An isoleucine on a helix of the target, a STAS domain-containing protein from Planctomycetota, offers a nonpolar knob around which an 83-residue minibinder gathers the side chains of its sheet.

Target sequence: MSVKVEKYGNVAVLTPKEDLAGDIADVFTDKAKQVNAEGRFEVVIDCSEIDAFDSLGLEALLDLQARCEEDFGAVKLCGLSPTCAKILEITRLARRFETYADLEGAVRSFA

Starting binder: SKWRVVIYVQNKKTGDIPAYVRLEASSYTVTEDDDGTVTAVLDDNIVIAEVDGDTVTIYLNGEEVSKVEEKDLIINVFLIRIR

A model of the two together, with the target as the first chain:
């Protein structure tokens, strides 16, 4: 399983187990769409097990954020590695997402 | 469509990113030659990330904007559609 899904009330948590890149971006998108189809638009991405995004991974995150915002939710990130944080900085996407040090903080932010 | 294009130098062992150039463009062509040198044509701008041994130099329109010398450097590109 390359993307784990967990639910904390109405909040969904997606945990990629491999870098959010290539084919993994498609698996992530499929899981994210399933979560949205269940009526969950408050989504946390736990990045603690990955060290990179590629262009496809970043597009998948942006597409999910857009879908969640249309239903008054948001995508929030937690556990960013220094490299993943730098990628968001150099691509000017760091301000598009609220980020948290850990999963608990991210989930509680939706309360 | 408009694109945000980032050409960046990364140490493949540490993941560190010591240099990059970011431009927005309506069209792009990105090519990589056999030595790993990347040329990006971005509307009227040309970015060349030139590899010479352990040195990568980034040129924007012929002007040197960054130079990094260390082992294990690679050049990567992000292409992000702006909405």
């Amino acid at each position: 399983m390359s993307v784990k899904v967990e639910k904390y009330g109405n909040v969904a948590v997606l945990t990629p187990k491999e870098d959010l890149a290539g084919d993994i971006a498609d698996v992530f998108t499929d899981k994210a769409k399933q979560v949205n189809a269940e009526g969950r638009f408050e989504v946390v991405i736990d990045c603690s097990e990955i060290d990179a995004f590629d262009s496809l991974g970043l597009e998948a995150l942006l597409d999910l954020q857009a879908r969640c915002e249309e239903d008054f939710g948001a995508v929030k990130l937690c556990g960013l590695s220094p490299t993943c944080a730098k990628i968001l900085e150099i691509t000017r996407l760091a301000r598009r997402f609220e980020t948290y040090a850990d999963l608990e903080g991210a989930v509680r932010s939706f309360a | 469509s408009k694109w945000r294009v980032v050409i960046y130098v990364q140490n493949k062992k540490t993941g560190d990113i010591p240099a990059y150039v970011r431009l927005e463009a309506s069209s792009y062509t990105v090519t990589e030659d056999d030595d790993g040198t990347v040329t990006a044509v971005l509307d009227d701008n040309i970015v060349i990330a030139e590899v010479d041994g352990d040195t990568v130099t980034i040129y924007l329109n012929g002007e040197e904007v960054s130079k990094v010398e260390e082992k294990d450097l690679i050049i990567n590109v992000f292409l992000i559609r702006i909405r």

That knob is I90. The binder's V6, Y8, L-shaped loop aside, and Y20 meet it from the first two strands, and I17 reaches it from the loop between them. The binder's R22 and R4 hydrogen-bond to the backbones of target I90 and T91, respectively. On strand 8, F78 lies against target F53, D54, S55, L58, I87 and T91, while the backbone of L79 bonds to target S55.

All structures here are computed, as is every verdict on whether a change strengthens, weakens or maintains binding. Changes always refer to binder residues, and each mutant is compared with the baseline, the best design so far.

## Mutant 1

How does I17->L + V51->L rate as a modification?

Prediction: Beneficial, most likely. Loop residue 17 keeps target K86 and trades I90 for I87, while the binder's F78 gains I90 and loses F53. Leucine's different branching may suit this nonpolar stretch of helix. Position 51, on strand 5, has no steady target contact, but its share of the gain cannot be separated. This mutant becomes the baseline.

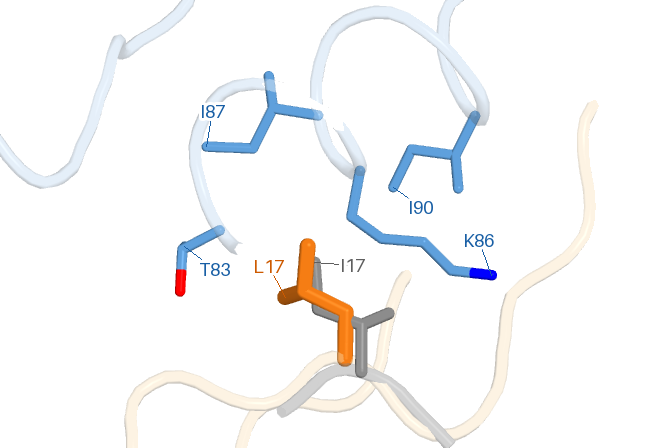
I17->L beside target T83, K86, I87 and I90, with the old side chain gray, the new one orange and the target blue. Here and below, any dashes link polar atoms that lie close in one sampled model; some don't hold up in repeat predictions, and the text doesn't count them.

## Mutant 2

Would you expect R4->E + L17->R to help the binder engage the target?

Prediction: No, it should hinder engagement greatly. No reliable pose emerges. Glutamate cannot donate R4's hydrogen bond to the target's T91 backbone, and arginine at 17 would bring positive charge near target K86. Either could be responsible.

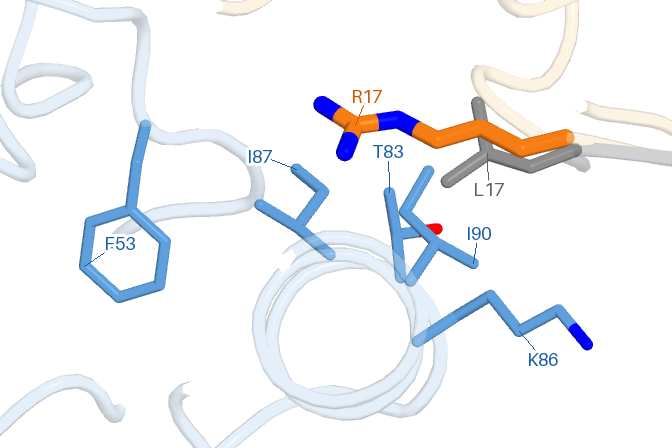
L17->R laid onto the baseline pose, near target K86, I87 and I90.

## Mutant 3

Would Y20->M + R83->L tighten or loosen the grip?

Prediction: Loosen it considerably. M20 on strand 2 still meets target I90, and binder loop position 83 has no steady contact before or after. The contacts do not explain the drop, though a flexible chain may cover I90 less well than a ring.

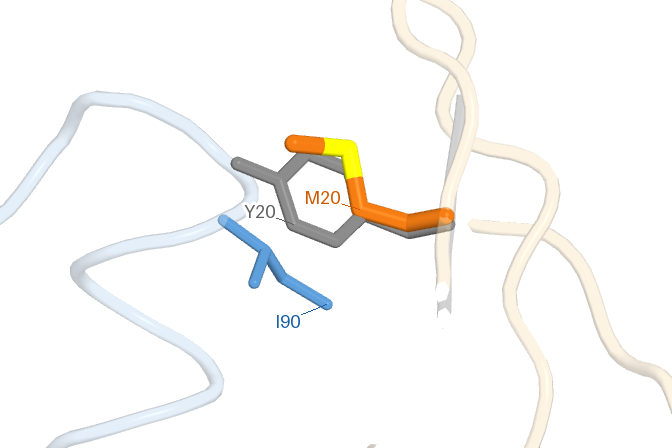
Y20->M next to target I90.

## Mutant 4

What does R4->Y + V6->F do to binding?

Prediction: It impairs binding severely. The complex can no longer be modelled with confidence. On strand 1, V6 fits against target I90 and T91, where phenylalanine may be too bulky. R4's backbone bond to T91 is also at stake.

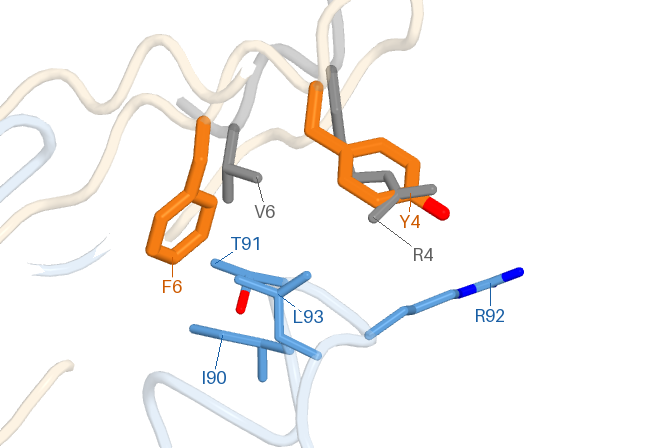
R4->Y + V6->F with target I90, T91, R92 and L93.

## Mutant 5

How would you rate L17->W + F78->S?

Prediction: Very harmful, most likely. The binder's placement becomes uncertain. Serine is too small and polar to replace F78's packing on target L58, I87 and I90, and tryptophan may crowd the spot beside K86.

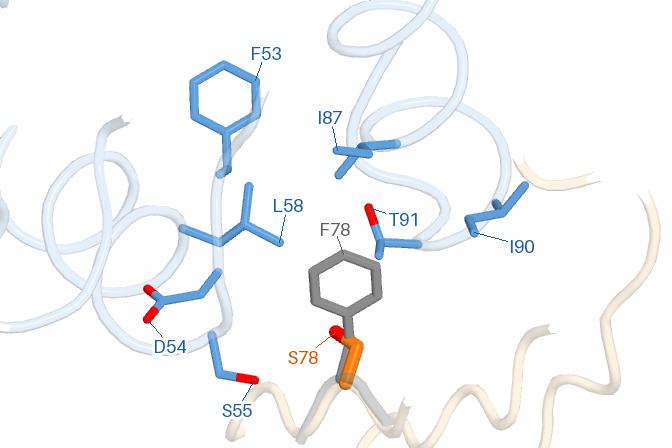
F78->S laid onto the baseline pose, among target D54, L58, I87, I90 and T91.

## Mutant 6

Should L17->Y + R22->E help engagement?

Prediction: No, it should be a major hindrance. Y17 adds target I90 to its contacts, and E22 on strand 2 turns a like-charge encounter with target R92 into a salt bridge. However, the bond from 22 to the I90 backbone disappears, and the binder's Y8 leaves I90. Those losses may outweigh an attractive charge pair.

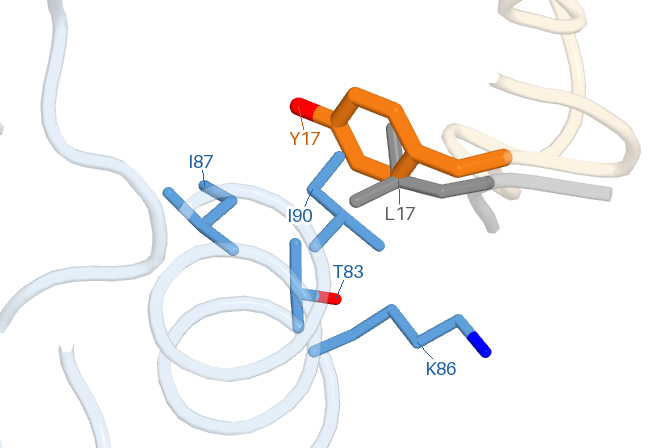
L17->Y against target K86, I87 and I90.

## Mutant 7

Is the grip tighter or looser with V6->T + R22->K?

Prediction: Much looser. Both changes look conservative, yet no dependable pose results. Threonine puts a hydroxyl into nonpolar packing against target I90, and lysine keeps arginine's charge without its flat hydrogen-bonding group.

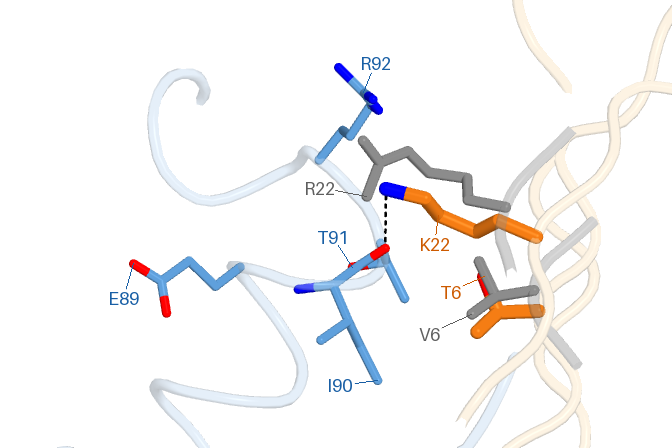
V6->T + R22->K around target E89, I90, T91 and R92.

## Mutant 8

How does R4->I + R22->E affect binding?

Prediction: It weakens binding sharply. I4 only grazes target T91, and the binder's L17 loses I87. E22 again pairs with target R92, but neither new side chain can donate a hydrogen bond to the target backbone, a plausible cause of the decline.

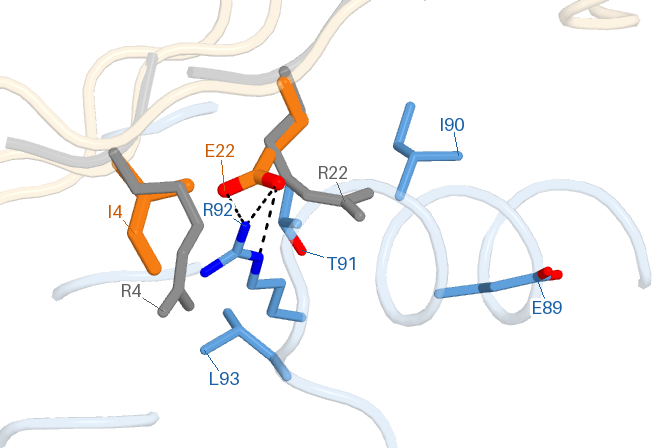
R4->I + R22->E near target I90, T91 and R92.

## Mutant 9

What rating does V6->M + R22->I earn?

Prediction: Strongly harmful, most likely. The model finds no convincing arrangement. Isoleucine cannot supply R22's bond to target I90, and methionine may overfill valine's place. Every replacement of V6 so far has accompanied an uncertain pose, although always with a second change.

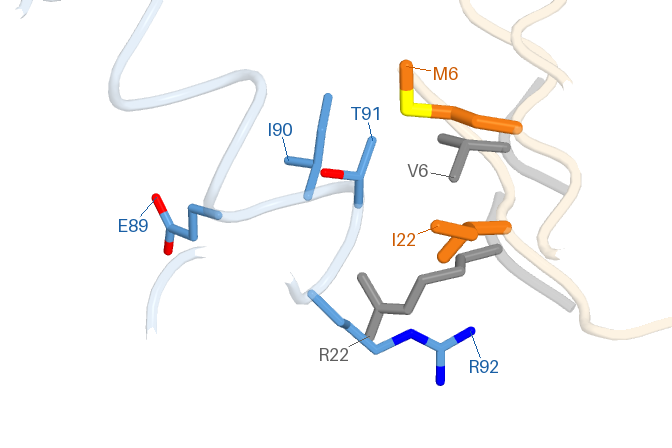
V6->M + R22->I beside target I90, T91 and R92.

## Mutant 10

Would you expect R4->Y + G15->L to improve engagement?

Prediction: No, engagement seems unaffected. Y4 rests on target R92 but loses the T91 bond. In the loop, L15 packs on target D51 and T83 and makes a backbone bond to T83, which glycine only brushed. The binder's R83 also gains a salt bridge to target E59, so gains may offset the loss. Because Y4 is tolerated here, V6->F becomes the stronger suspect in mutant 4. The baseline stays.

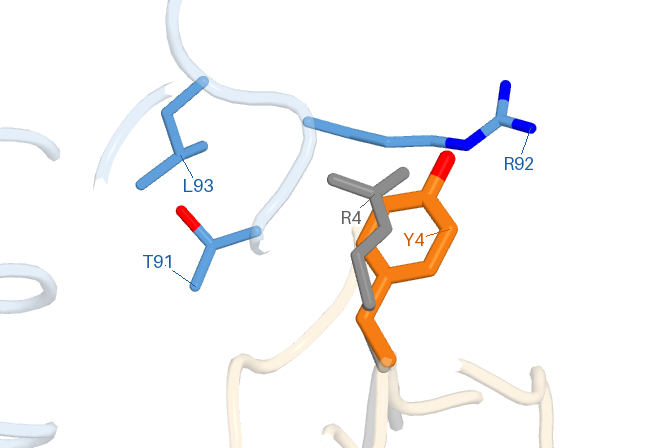
R4->Y alongside target T91, R92 and L93.

## Mutant 11

Would Y8->V + Y20->K tighten or loosen the hold?

Prediction: Loosen it greatly. Both new residues still touch target I90, but the binder's V6 and F78 lose it, and L17 loses I87. The rings may hold the surrounding cluster together. New salt bridges from binder R83 to target E59 and D63 do not compensate.

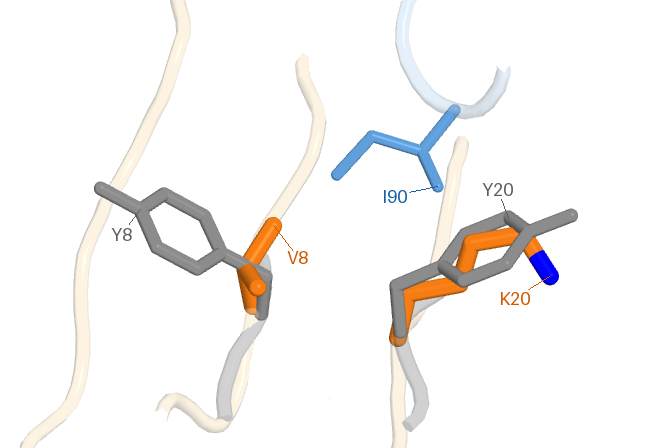
Y8->V + Y20->K at target I90.

## Mutant 12

What does I80->L + R83->Y do to binding?

Prediction: It leaves binding about unchanged. On strand 8, L80 meets target L58 and T91 just as isoleucine does, suggesting that either shape fits. Binder position 83 remains without a steady partner. Neither change is kept.

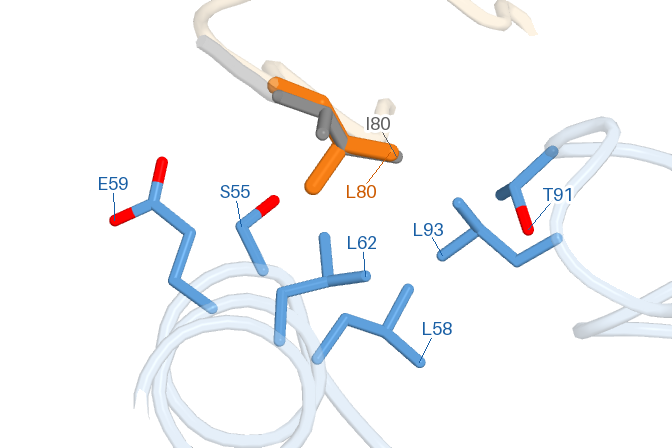
I80->L near target L58, L62, T91 and L93.

## Mutant 13

How does R22->Q + L79->M rate?

Prediction: Very harmful, most likely. Q22 hydrogen-bonds to target R92 instead of the I90 backbone, and the binder's F78 slips off I90. M79 preserves the backbone bond to target S55. A weakened hold on I90 is a reasonable explanation.

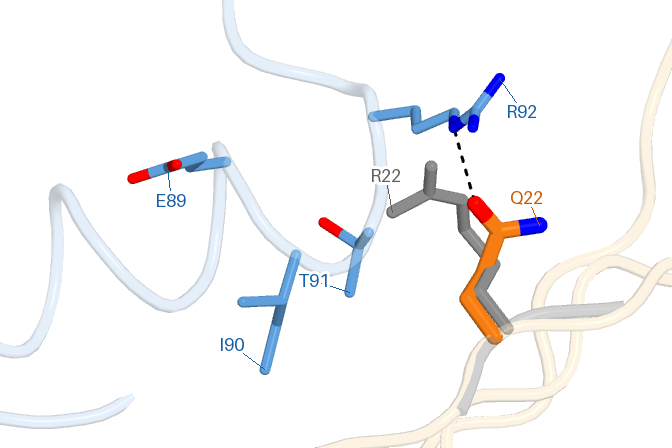
R22->Q with target E89, I90, T91 and R92.

## Mutant 14

Should R4->L + F78->M help the binder engage?

Prediction: No, it should hinder engagement badly. L4 packs on target T91 and R92 without the backbone bond. M78 gains target S55 but gives up I90 and T91, and the binder's L17 loses I87. The hold around T91 seems to suffer from both sides, despite a new salt bridge between binder E24 and target R92.

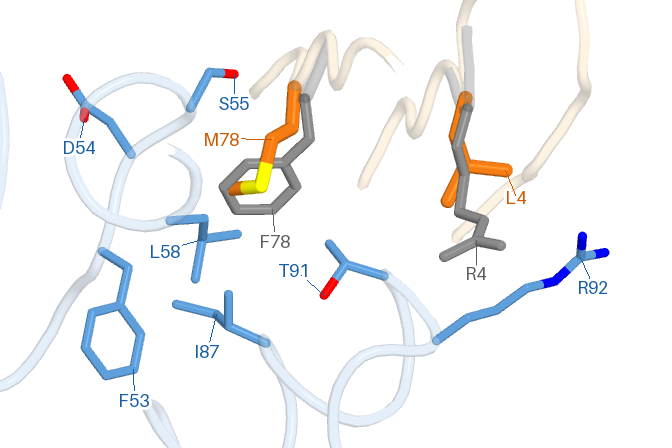
R4->L + F78->M among target S55, L58, I87, T91 and R92.

## Mutant 15

Does F78->L + L79->K tighten or loosen the grip?

Prediction: It tightens it. L78 keeps target D54, L58 and T91 while releasing I87 and I90, and K79 retains the backbone bond to S55. The binder's R4 shifts its packing from R92 to T91, and L17 loses I87. These contacts do not readily explain the gain. Leucine may sit more comfortably, or lysine may suit a neighborhood containing the acidic D54 and E59, though no salt bridge appears. This mutant becomes the baseline.

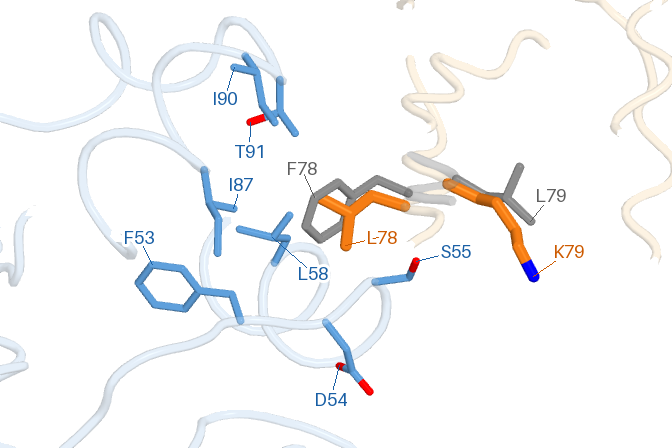
F78->L + L79->K facing target D54, S55, L58 and T91.

## Mutant 16

What effect does I58->M + V65->Q have?

Prediction: It leaves binding much as it was. These positions, on binder strands 6 and 7, make no steady target contact before or after. The baseline stands.

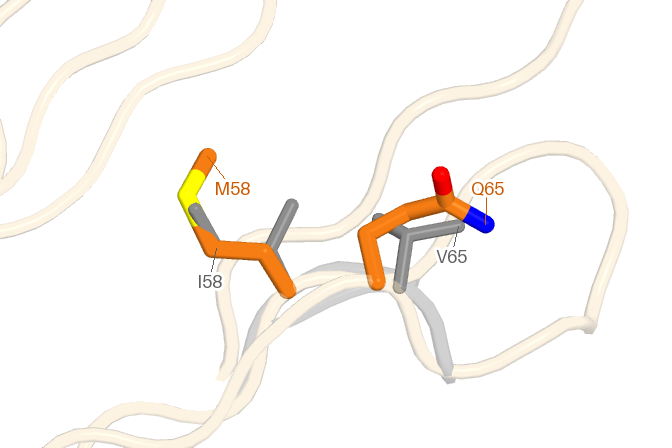
I58->M + V65->Q, with no target residue close enough to draw.

## Mutant 17

How would you rate Y20->F + R81->K?

Prediction: Neutral, most likely. F20 still packs on target I90, and K81 on strand 8 loses only a glancing touch with target E59. Set beside the methionine and lysine mutants, this suggests that the ring at 20 matters more than its hydroxyl. Neither change is carried forward.

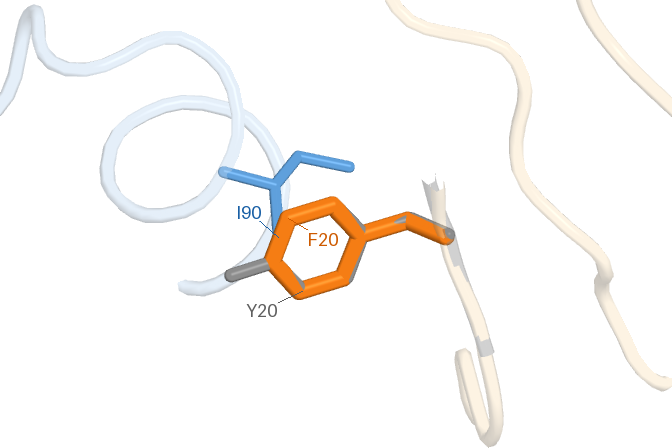
Y20->F against target I90.

## Mutant 18

Would you expect D16->E + R22->G to aid engagement?

Prediction: No, engagement seems unaffected. Loop residue E16 now brushes target T83, and G22 loses all steady contact. However, the binder's R4 switches its hydrogen bond from the T91 backbone to that of I90. Glycine may leave room for R4 to take over, which the larger replacements at 22 do not. The baseline is retained.

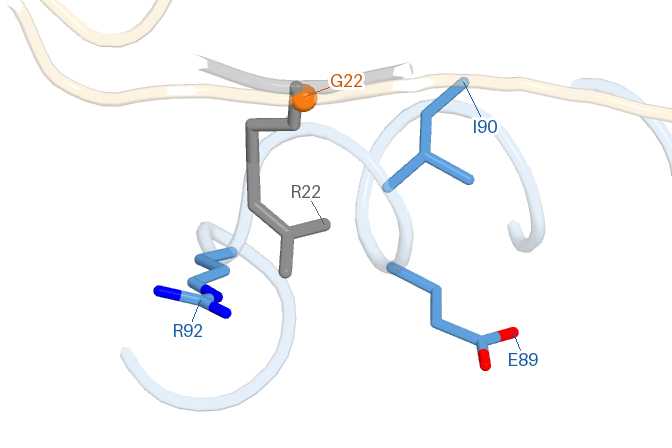
R22->G near target E89, I90 and R92.

## What the target wants

The best design is mutant 15, carrying I17->L + V51->L + F78->L + L79->K. It is predicted to bind far better than the start, with a confidently modelled interface.

Final binder: SKWRVVIYVQNKKTGDLPAYVRLEASSYTVTEDDDGTVTAVLDDNIVIAELDGDTVTIYLNGEEVSKVEEKDLIINVLKIRIR

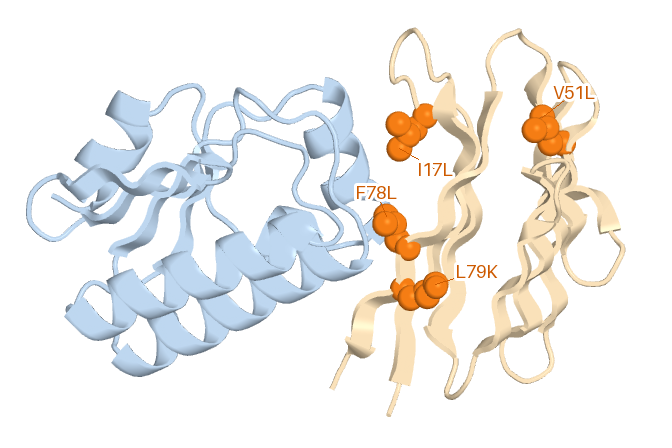
The final complex, with the target pale blue, the binder pale orange and the side chains that differ from the start as orange spheres.

Because the changes come in pairs, preferences at single positions are inferences. The predictions favor a nonpolar cluster around target I90 and T91, with valine at binder position 6 and aromatic rings at 8 and 20. They also favor an arginine that bonds to the I90 backbone, normally R22, with R4 bonding to T91.

In the loop, leucine at 17 suits the helix surface at target K86. On strand 8, the favored arrangement has leucine at 78 and isoleucine or leucine at 80 against target L58 and T91, with lysine at 79 bonding through its backbone to S55.

The predictions argue against extra bulk or polarity at 6, large aromatic or charged residues at 17, flexible chains at 20, and serine or methionine at 78. They also discourage trading the I90 backbone bond for a salt bridge to target R92, however inviting that charge looks.